Tuning a nanobody against an HPr-related protein

The target, an HPr-related phosphotransferase system protein from Eubacteriales: MKTLTARIKVPEGLHVKPASKIFMEARKYGCRITAFGSERQADCKNIMELLSLEAAFGEELRFEFDGAGEEKAREAFKLLLRET

The starting nanobody: QVQLVESGGGLVQAGGSLRLSCAASGRDSGIINFGWFRQAQGKEREFVATISSSNSKTYYTNSVKGRFTISRDDATNTVYLQMNSLKPEDTAIYYCAAFVLTLDESQLTYVLSIYWGQGTQVTVSS

Computed backbone of the complex, before any changes:
């Protein structure tokens, strides 16, 4: 299991566009990818759960990558979340 | 292509109710969820509610939980938002959305497309 912590850098928060990017990236890997917010968690392979996190600008999310390709997935998310 | 047409918006007093409808037409292959979003003046469009196309599981933003209910009628291909106990802060343009995931077989990659309705104004007076 690999982990990554990232802050939401988009002023509007985890809106449709950044949530869609996370969803599409997560689908590339076989591992389970889970995002943990302050009160909710989301399967990153489920766009509805990502939207329901309602992560605000500056909010810190913790990601867990567990399974096949977990290291590659974490590295991809590290780059993706730097830009969102 | 998916076409979405919202209706049911209007002016209502605080504490009142409205029911929004979203009629979906066109091919529905690949739709993974429908959703309602809203945009208040001067703000970004925000998530309100979503419903899975496959198992009808629902999710809501915290500020509407217990007051709003999303539902779907497969026979008429219509998605609803029942809005109860309305507050002035619920005032916004409400948009219906469909999230469509399709496989591009030539590229062996998935494509996510989001289709939006035109929006319907909801105004809640104090």
């Amino acid at each position: 299991m690999k982990t990554l912590t990232a802050r939401i850098k988009v002023p509007e928060g985890l809106h449709v566009k950044p949530a869609s990017k996370i969803f599409m990236e997560a689908r590339k890997y076989g591992c389970r990818i889970t995002a943990f917010g302050s009160e909710r968690q989301a399967d990153c392979k489920n766009i509805m759960e990502l939207l329901s996190l309602e992560a605000a600008f500056g909010e810190e999310l913790r990601f867990e990558f567990d399974g096949a390709g977990e290291e590659k997935a974490r590295e991809a998310f590290k780059l993706l979340l730097r830009e969102t | 292509q998916v076409q979405l047409v919202e209706s049911g918006g209007g002016l209502v007093q605080a504490g009142g109710s409205l029911r929004l409808s979203c009629a979906a037409s066109g091919r529905d292959s690949g739709i993974i969820n429908f959703g309602w979003f809203r945009q208040a003046q001067g703000k970004e469009r925000e998530f309100v509610a979503t419903i899975s196309s496959s198992n009808s599981k629902t999710y809501y933003t915290n500020s509407v939980k217990g007051r709003f209910t999303i539902s779907r009628d497969d026979a008429t291909n219509t998605v609803y938002l029942q809005m109860n106990s309305l507050k002035p802060e619920d005032t916004a343009i409400y948009y219906c959305a469909a999230f469509v995931l399709t496989l591009d077989e030539s590229q062996l990659t998935y494509v996510l497309s989001i289709y939006w309705g035109q929006g319907t104004q909801v105004t809640v007076s104090s």

The target's site combined hydrophobic helix residues (Val16, Phe23, Met24, Ile47, Met48, Leu51) with charged ones such as Arg27, Arg40, Glu49 and Glu54. The nanobody met it with all three CDR loops and part of its framework. Numbering is sequential along each chain. All structures and binding outcomes here came from computation, not laboratory measurement.

1. N33Y/L101S changed the nanobody's Asn33, which lay against target Met48, and Leu101, which touched target Phe23, Met24 and Arg27. Judged against the starting design, the variant's predicted hold was far looser. No reliable pose emerged. Tyrosine may have crowded Met48, while serine offered little hydrophobic surface.

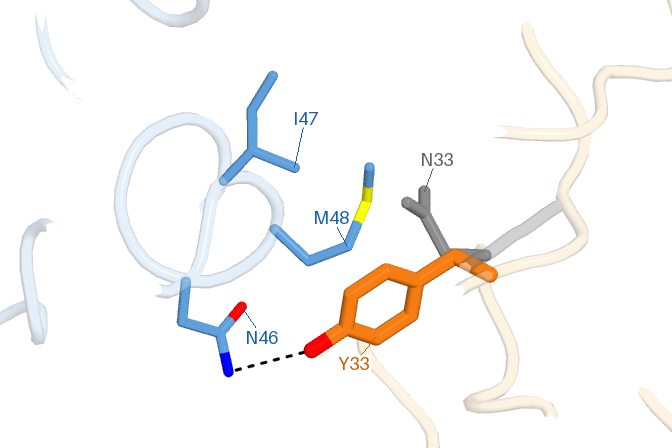
N33Y near target Asn46, Ile47 and Met48, with the old side chain gray, the new one orange and the target blue. The close-ups each come from a single predicted structure, whose polar contacts are dashed; the description keeps to bonds found in a majority of the models.

2. N33A/F99L shrank Asn33 and CDR3's Phe99, which rested on target Val16 and Ile47. Of the two designs, the better predicted binder was the current lead, still the starting sequence. Ala33 kept Met48, but Leu99 lost Val16, and contacts elsewhere with target Phe23, Met24 and Glu49 slipped. Leucine probably could not replace the broad ring.

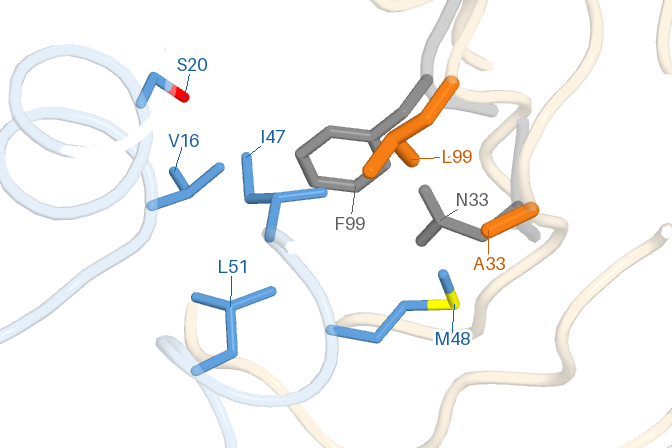
F99L/N33A with target Val16, Ile47, Met48 and Leu51.

3. I32Q/F99I replaced Phe99 along with CDR1's Ile32, a neighbor of target Phe23. The pair brought a steep decline in predicted binding. The variant could not be placed confidently, perhaps because both a hydrophobic partner for Phe23 and the ring at 99 were gone.

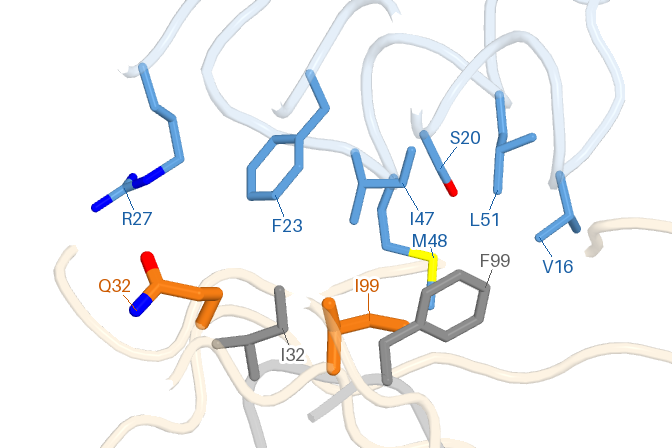
F99I/I32Q with target Val16, Phe23, Ile47 and Leu51.

4. T58P/V111D altered Thr58, which had no lasting target contact, and Val111, which grazed target Met24. The modelled grip was looser than the current lead's. Both positions kept their marginal roles, and nanobody Phe37 even picked up target Leu51, so the contacts did not explain the decline.

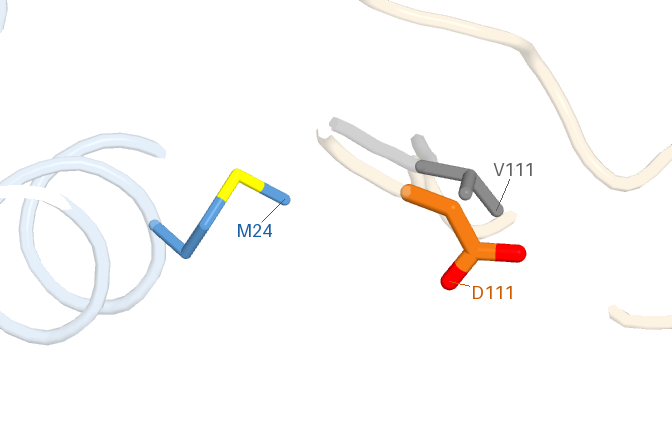
V111D beside target Met24.

5. I32L/V111G swapped the residues facing target Phe23 and brushing target Met24. The prediction favored the current lead. Both contacts survived, although nanobody Glu44 left target Glu12. Glycine may have loosened CDR3, or leucine may have fitted less snugly.

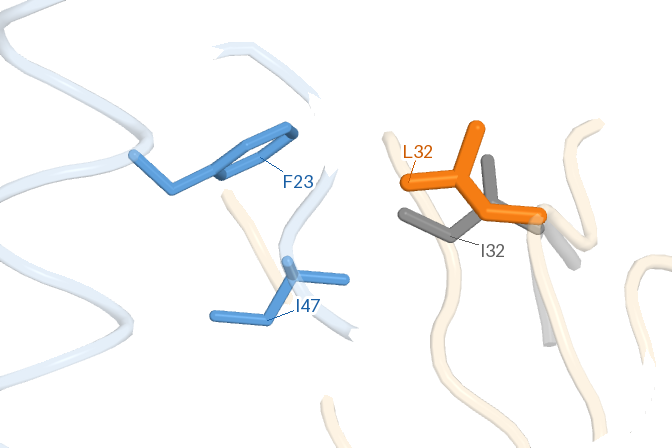
I32L with target Phe23 and Ile47.

6. N33W/T50I enlarged Asn33 and CDR2's Thr50, both of which touched target Met48. Predicted binding fell sharply, and no dependable pose remained. As with tyrosine at 33, there may have been too little room around the methionine.

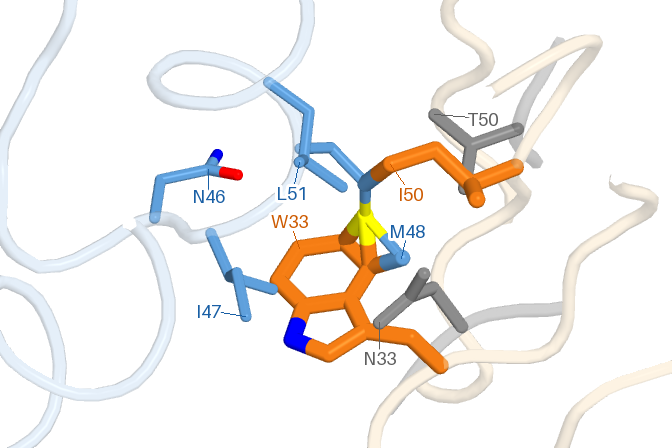
N33W/T50I with target Asn46, Ile47, Met48 and Leu51.

7. L103Y/V111I changed Leu103, which had no consistent target contact, and Val111, at the fringe of target Met24. The variant's predicted hold was firmer, and it became the current lead. No new contact explained the gain. Since aspartate and glycine at 111 had accompanied declines, a branched hydrophobic residue there might help support CDR3.

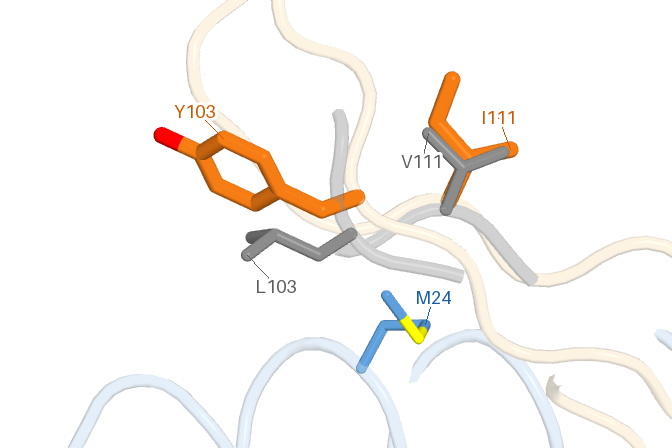
V111I/L103Y with target Met24.

8. N33A/Q107L trimmed Asn33, next to target Met48, and replaced Gln107, which did not steadily reach the target. The variant was the better predicted binder and took over as the current lead. Ala33 still touched Met48 and Leu107 stayed out of contact, while nanobody Phe47 gained target Glu54 and Phe99 lost target Val16. Alanine's presence here suggested that F99L had been the liability in trial 2, though it did not prove that alanine helped.

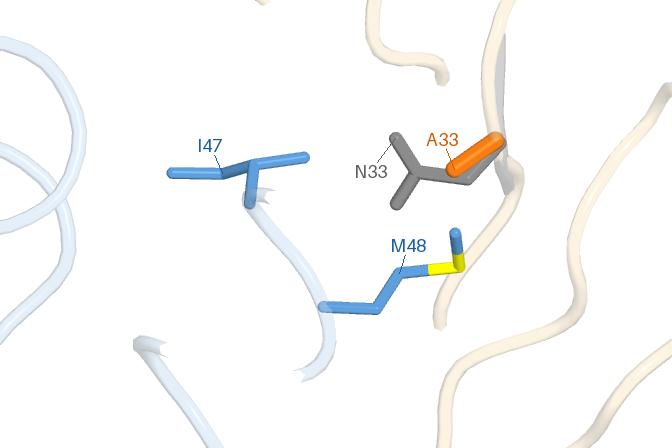
N33A with target Ile47 and Met48.

9. S52L/I114P replaced the nanobody's Ser52, against target Met48, and Ile114, which skimmed target Val16 and Ser20. The result was a large drop in modelled binding, with no trustworthy pose. Leucine could have overfilled the space by Met48, and proline could have distorted the base of CDR3.

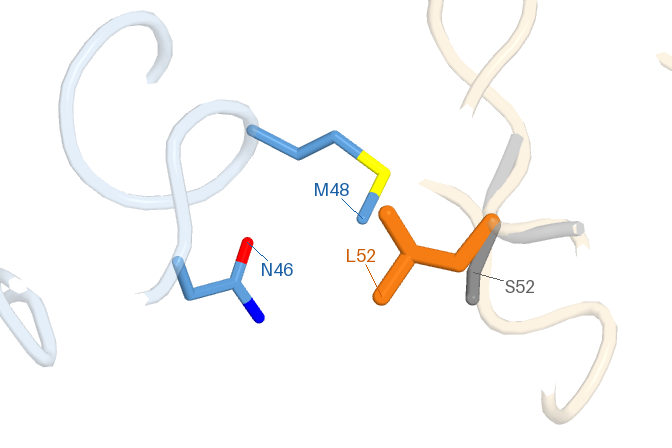
S52L laid onto the earlier design's pose, with target Asn46 and Met48.

10. Y59L/L101R changed Tyr59, which covered target Met48, Glu49 and Ser52 and hydrogen-bonded to Glu49, and Leu101, by target Phe23, Met24 and Arg27. The predicted hold was much looser than the current lead's, and the pose became uncertain. Leucine lacked tyrosine's ring and hydroxyl, and arginine may have been repelled by Arg27.

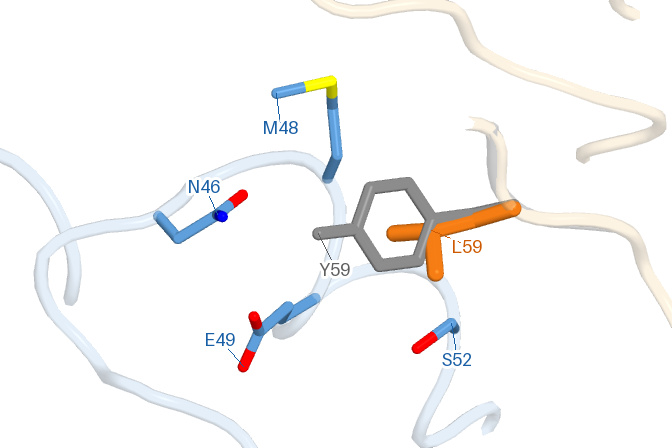
Y59L laid onto the earlier design's pose, with target Asn46, Met48, Glu49 and Ser52.

11. Y110D/I114V altered two light contacts, Tyr110 with target Met24 and Arg27, and Ile114 with target Val16 and Ser20. The variant came out as the better predicted binder and became the current lead. Asp110 formed a salt bridge with Arg27, and Val114 settled against Val16. Charge pairing and closer packing could each have contributed.

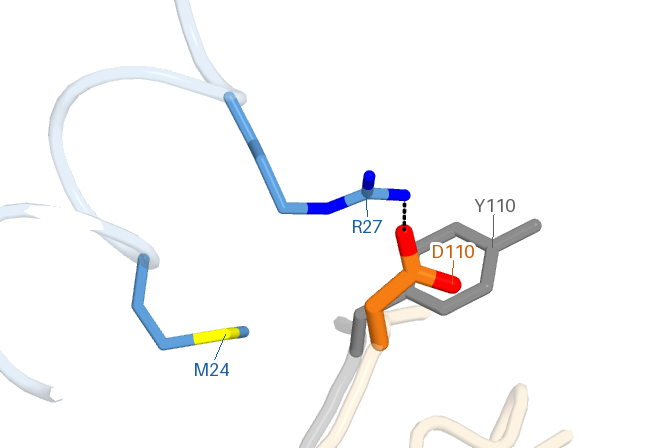
Y110D with target Met24 and Arg27.

12. S52Y/F99L replaced the nanobody's Ser52, beside target Met48, and Phe99, by then touching target Val16, Ile47 and Leu51. Expected binding declined heavily, and no convincing pose was found. The variant repeated two likely problems: bulk near Met48 and loss of the ring at 99.

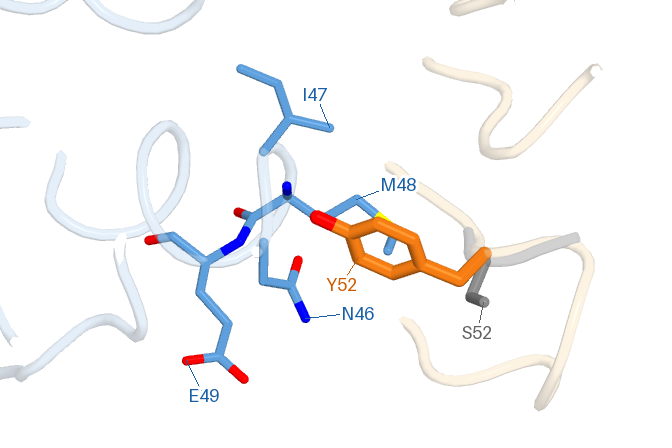
S52Y laid onto the earlier design's pose, with target Asn46, Ile47, Met48 and Glu49.

13. S52N/Y59R changed the nanobody's Ser52, on target Met48, and Tyr59, across target Met48, Glu49 and Ser52. Against the current lead, the computed grip was looser. Asn52 kept Met48, whereas Arg59 let it go and formed a salt bridge with Glu49. That bridge apparently could not offset the lost ring or the larger residue at 52.

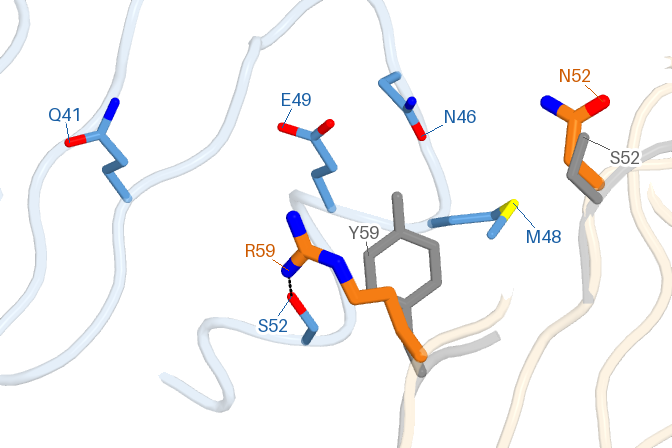
Y59R/S52N with target Asn46, Met48, Glu49 and Ser52.

14. Y59V/D110S replaced Tyr59, with those same partners, and Asp110, the partner of target Arg27. The current lead remained the better predicted binder. Val59 reached only Met48, and Ser110 merely brushed Met24 and Arg27. Reduced coverage and the missing salt bridge probably outweighed a new hydrogen bond from nanobody Asn62 to target Glu39.

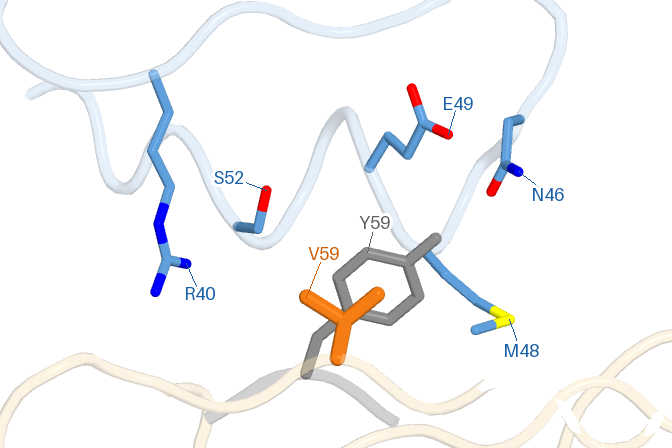
Y59V with target Met48, Glu49 and Ser52.

15. L101I/L112S changed Leu101, on target Met24 and Arg27, and Leu112, on target Ser20, Phe23 and Met24. Predicted binding dropped a long way. Ile101 traded Arg27 for Phe23, and Ser112 retained only Met24. Small, polar serine likely left part of this helix face uncovered, though isoleucine may have shared the cost.

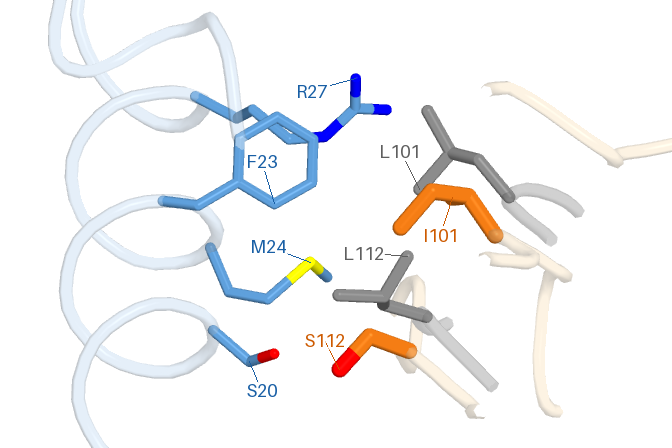
L101I/L112S with target Ser20, Phe23, Met24 and Arg27.

16. T102A/L108G shortened Thr102 and Leu108, neither in steady contact with the target. The predicted hold was about the same, so the current lead stayed. Both replacements remained off the interface, and a new contact between nanobody Leu112 and target Ile47 brought no evident benefit.

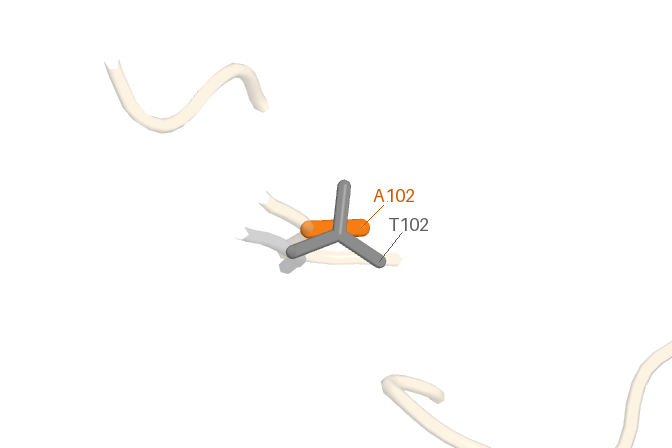
T102A, with no target residue close enough to draw.

The best design came from trial 11 and carried N33A/L103Y/Q107L/Y110D/V111I/I114V. It had a confidently modelled interface and was predicted to bind far better than the starting nanobody.

Its sequence: QVQLVESGGGLVQAGGSLRLSCAASGRDSGIIAFGWFRQAQGKEREFVATISSSNSKTYYTNSVKGRFTISRDDATNTVYLQMNSLKPEDTAIYYCAAFVLTYDESLLTDILSVYWGQGTQVTVSS

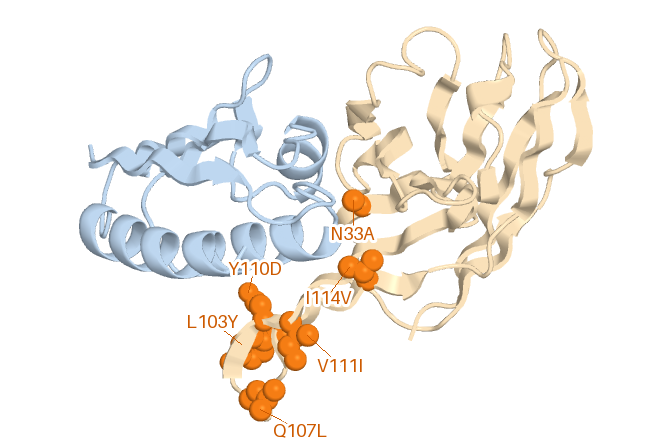
The final complex, with the target pale blue, the nanobody pale orange and the mutated side chains as orange spheres.

Because mutations came in pairs, the lessons for single positions are inferences. The predictions favor hydrophobic cover for the target's helices: nanobody Phe99 over Val16, Ile47 and Leu51, with Ile32, Leu101 and Leu112 around Phe23 and Met24, and Val114 on Val16. Around target Met48, they favor compact side chains at nanobody positions 33, 50 and 52, alongside the broad ring of Tyr59.

At the edges, they favor an acidic residue at nanobody 110 facing target Arg27, and a branched hydrophobic one at 111. Framework residues Tyr60, Thr61 and Asn62 supplied hydrogen bonds to target Arg40 and Glu54, but were never varied. The changes to avoid, on these predictions, are crowding Met48, removing the rings at 59 or 99, and putting polar or charged side chains at 32, 101 or 112.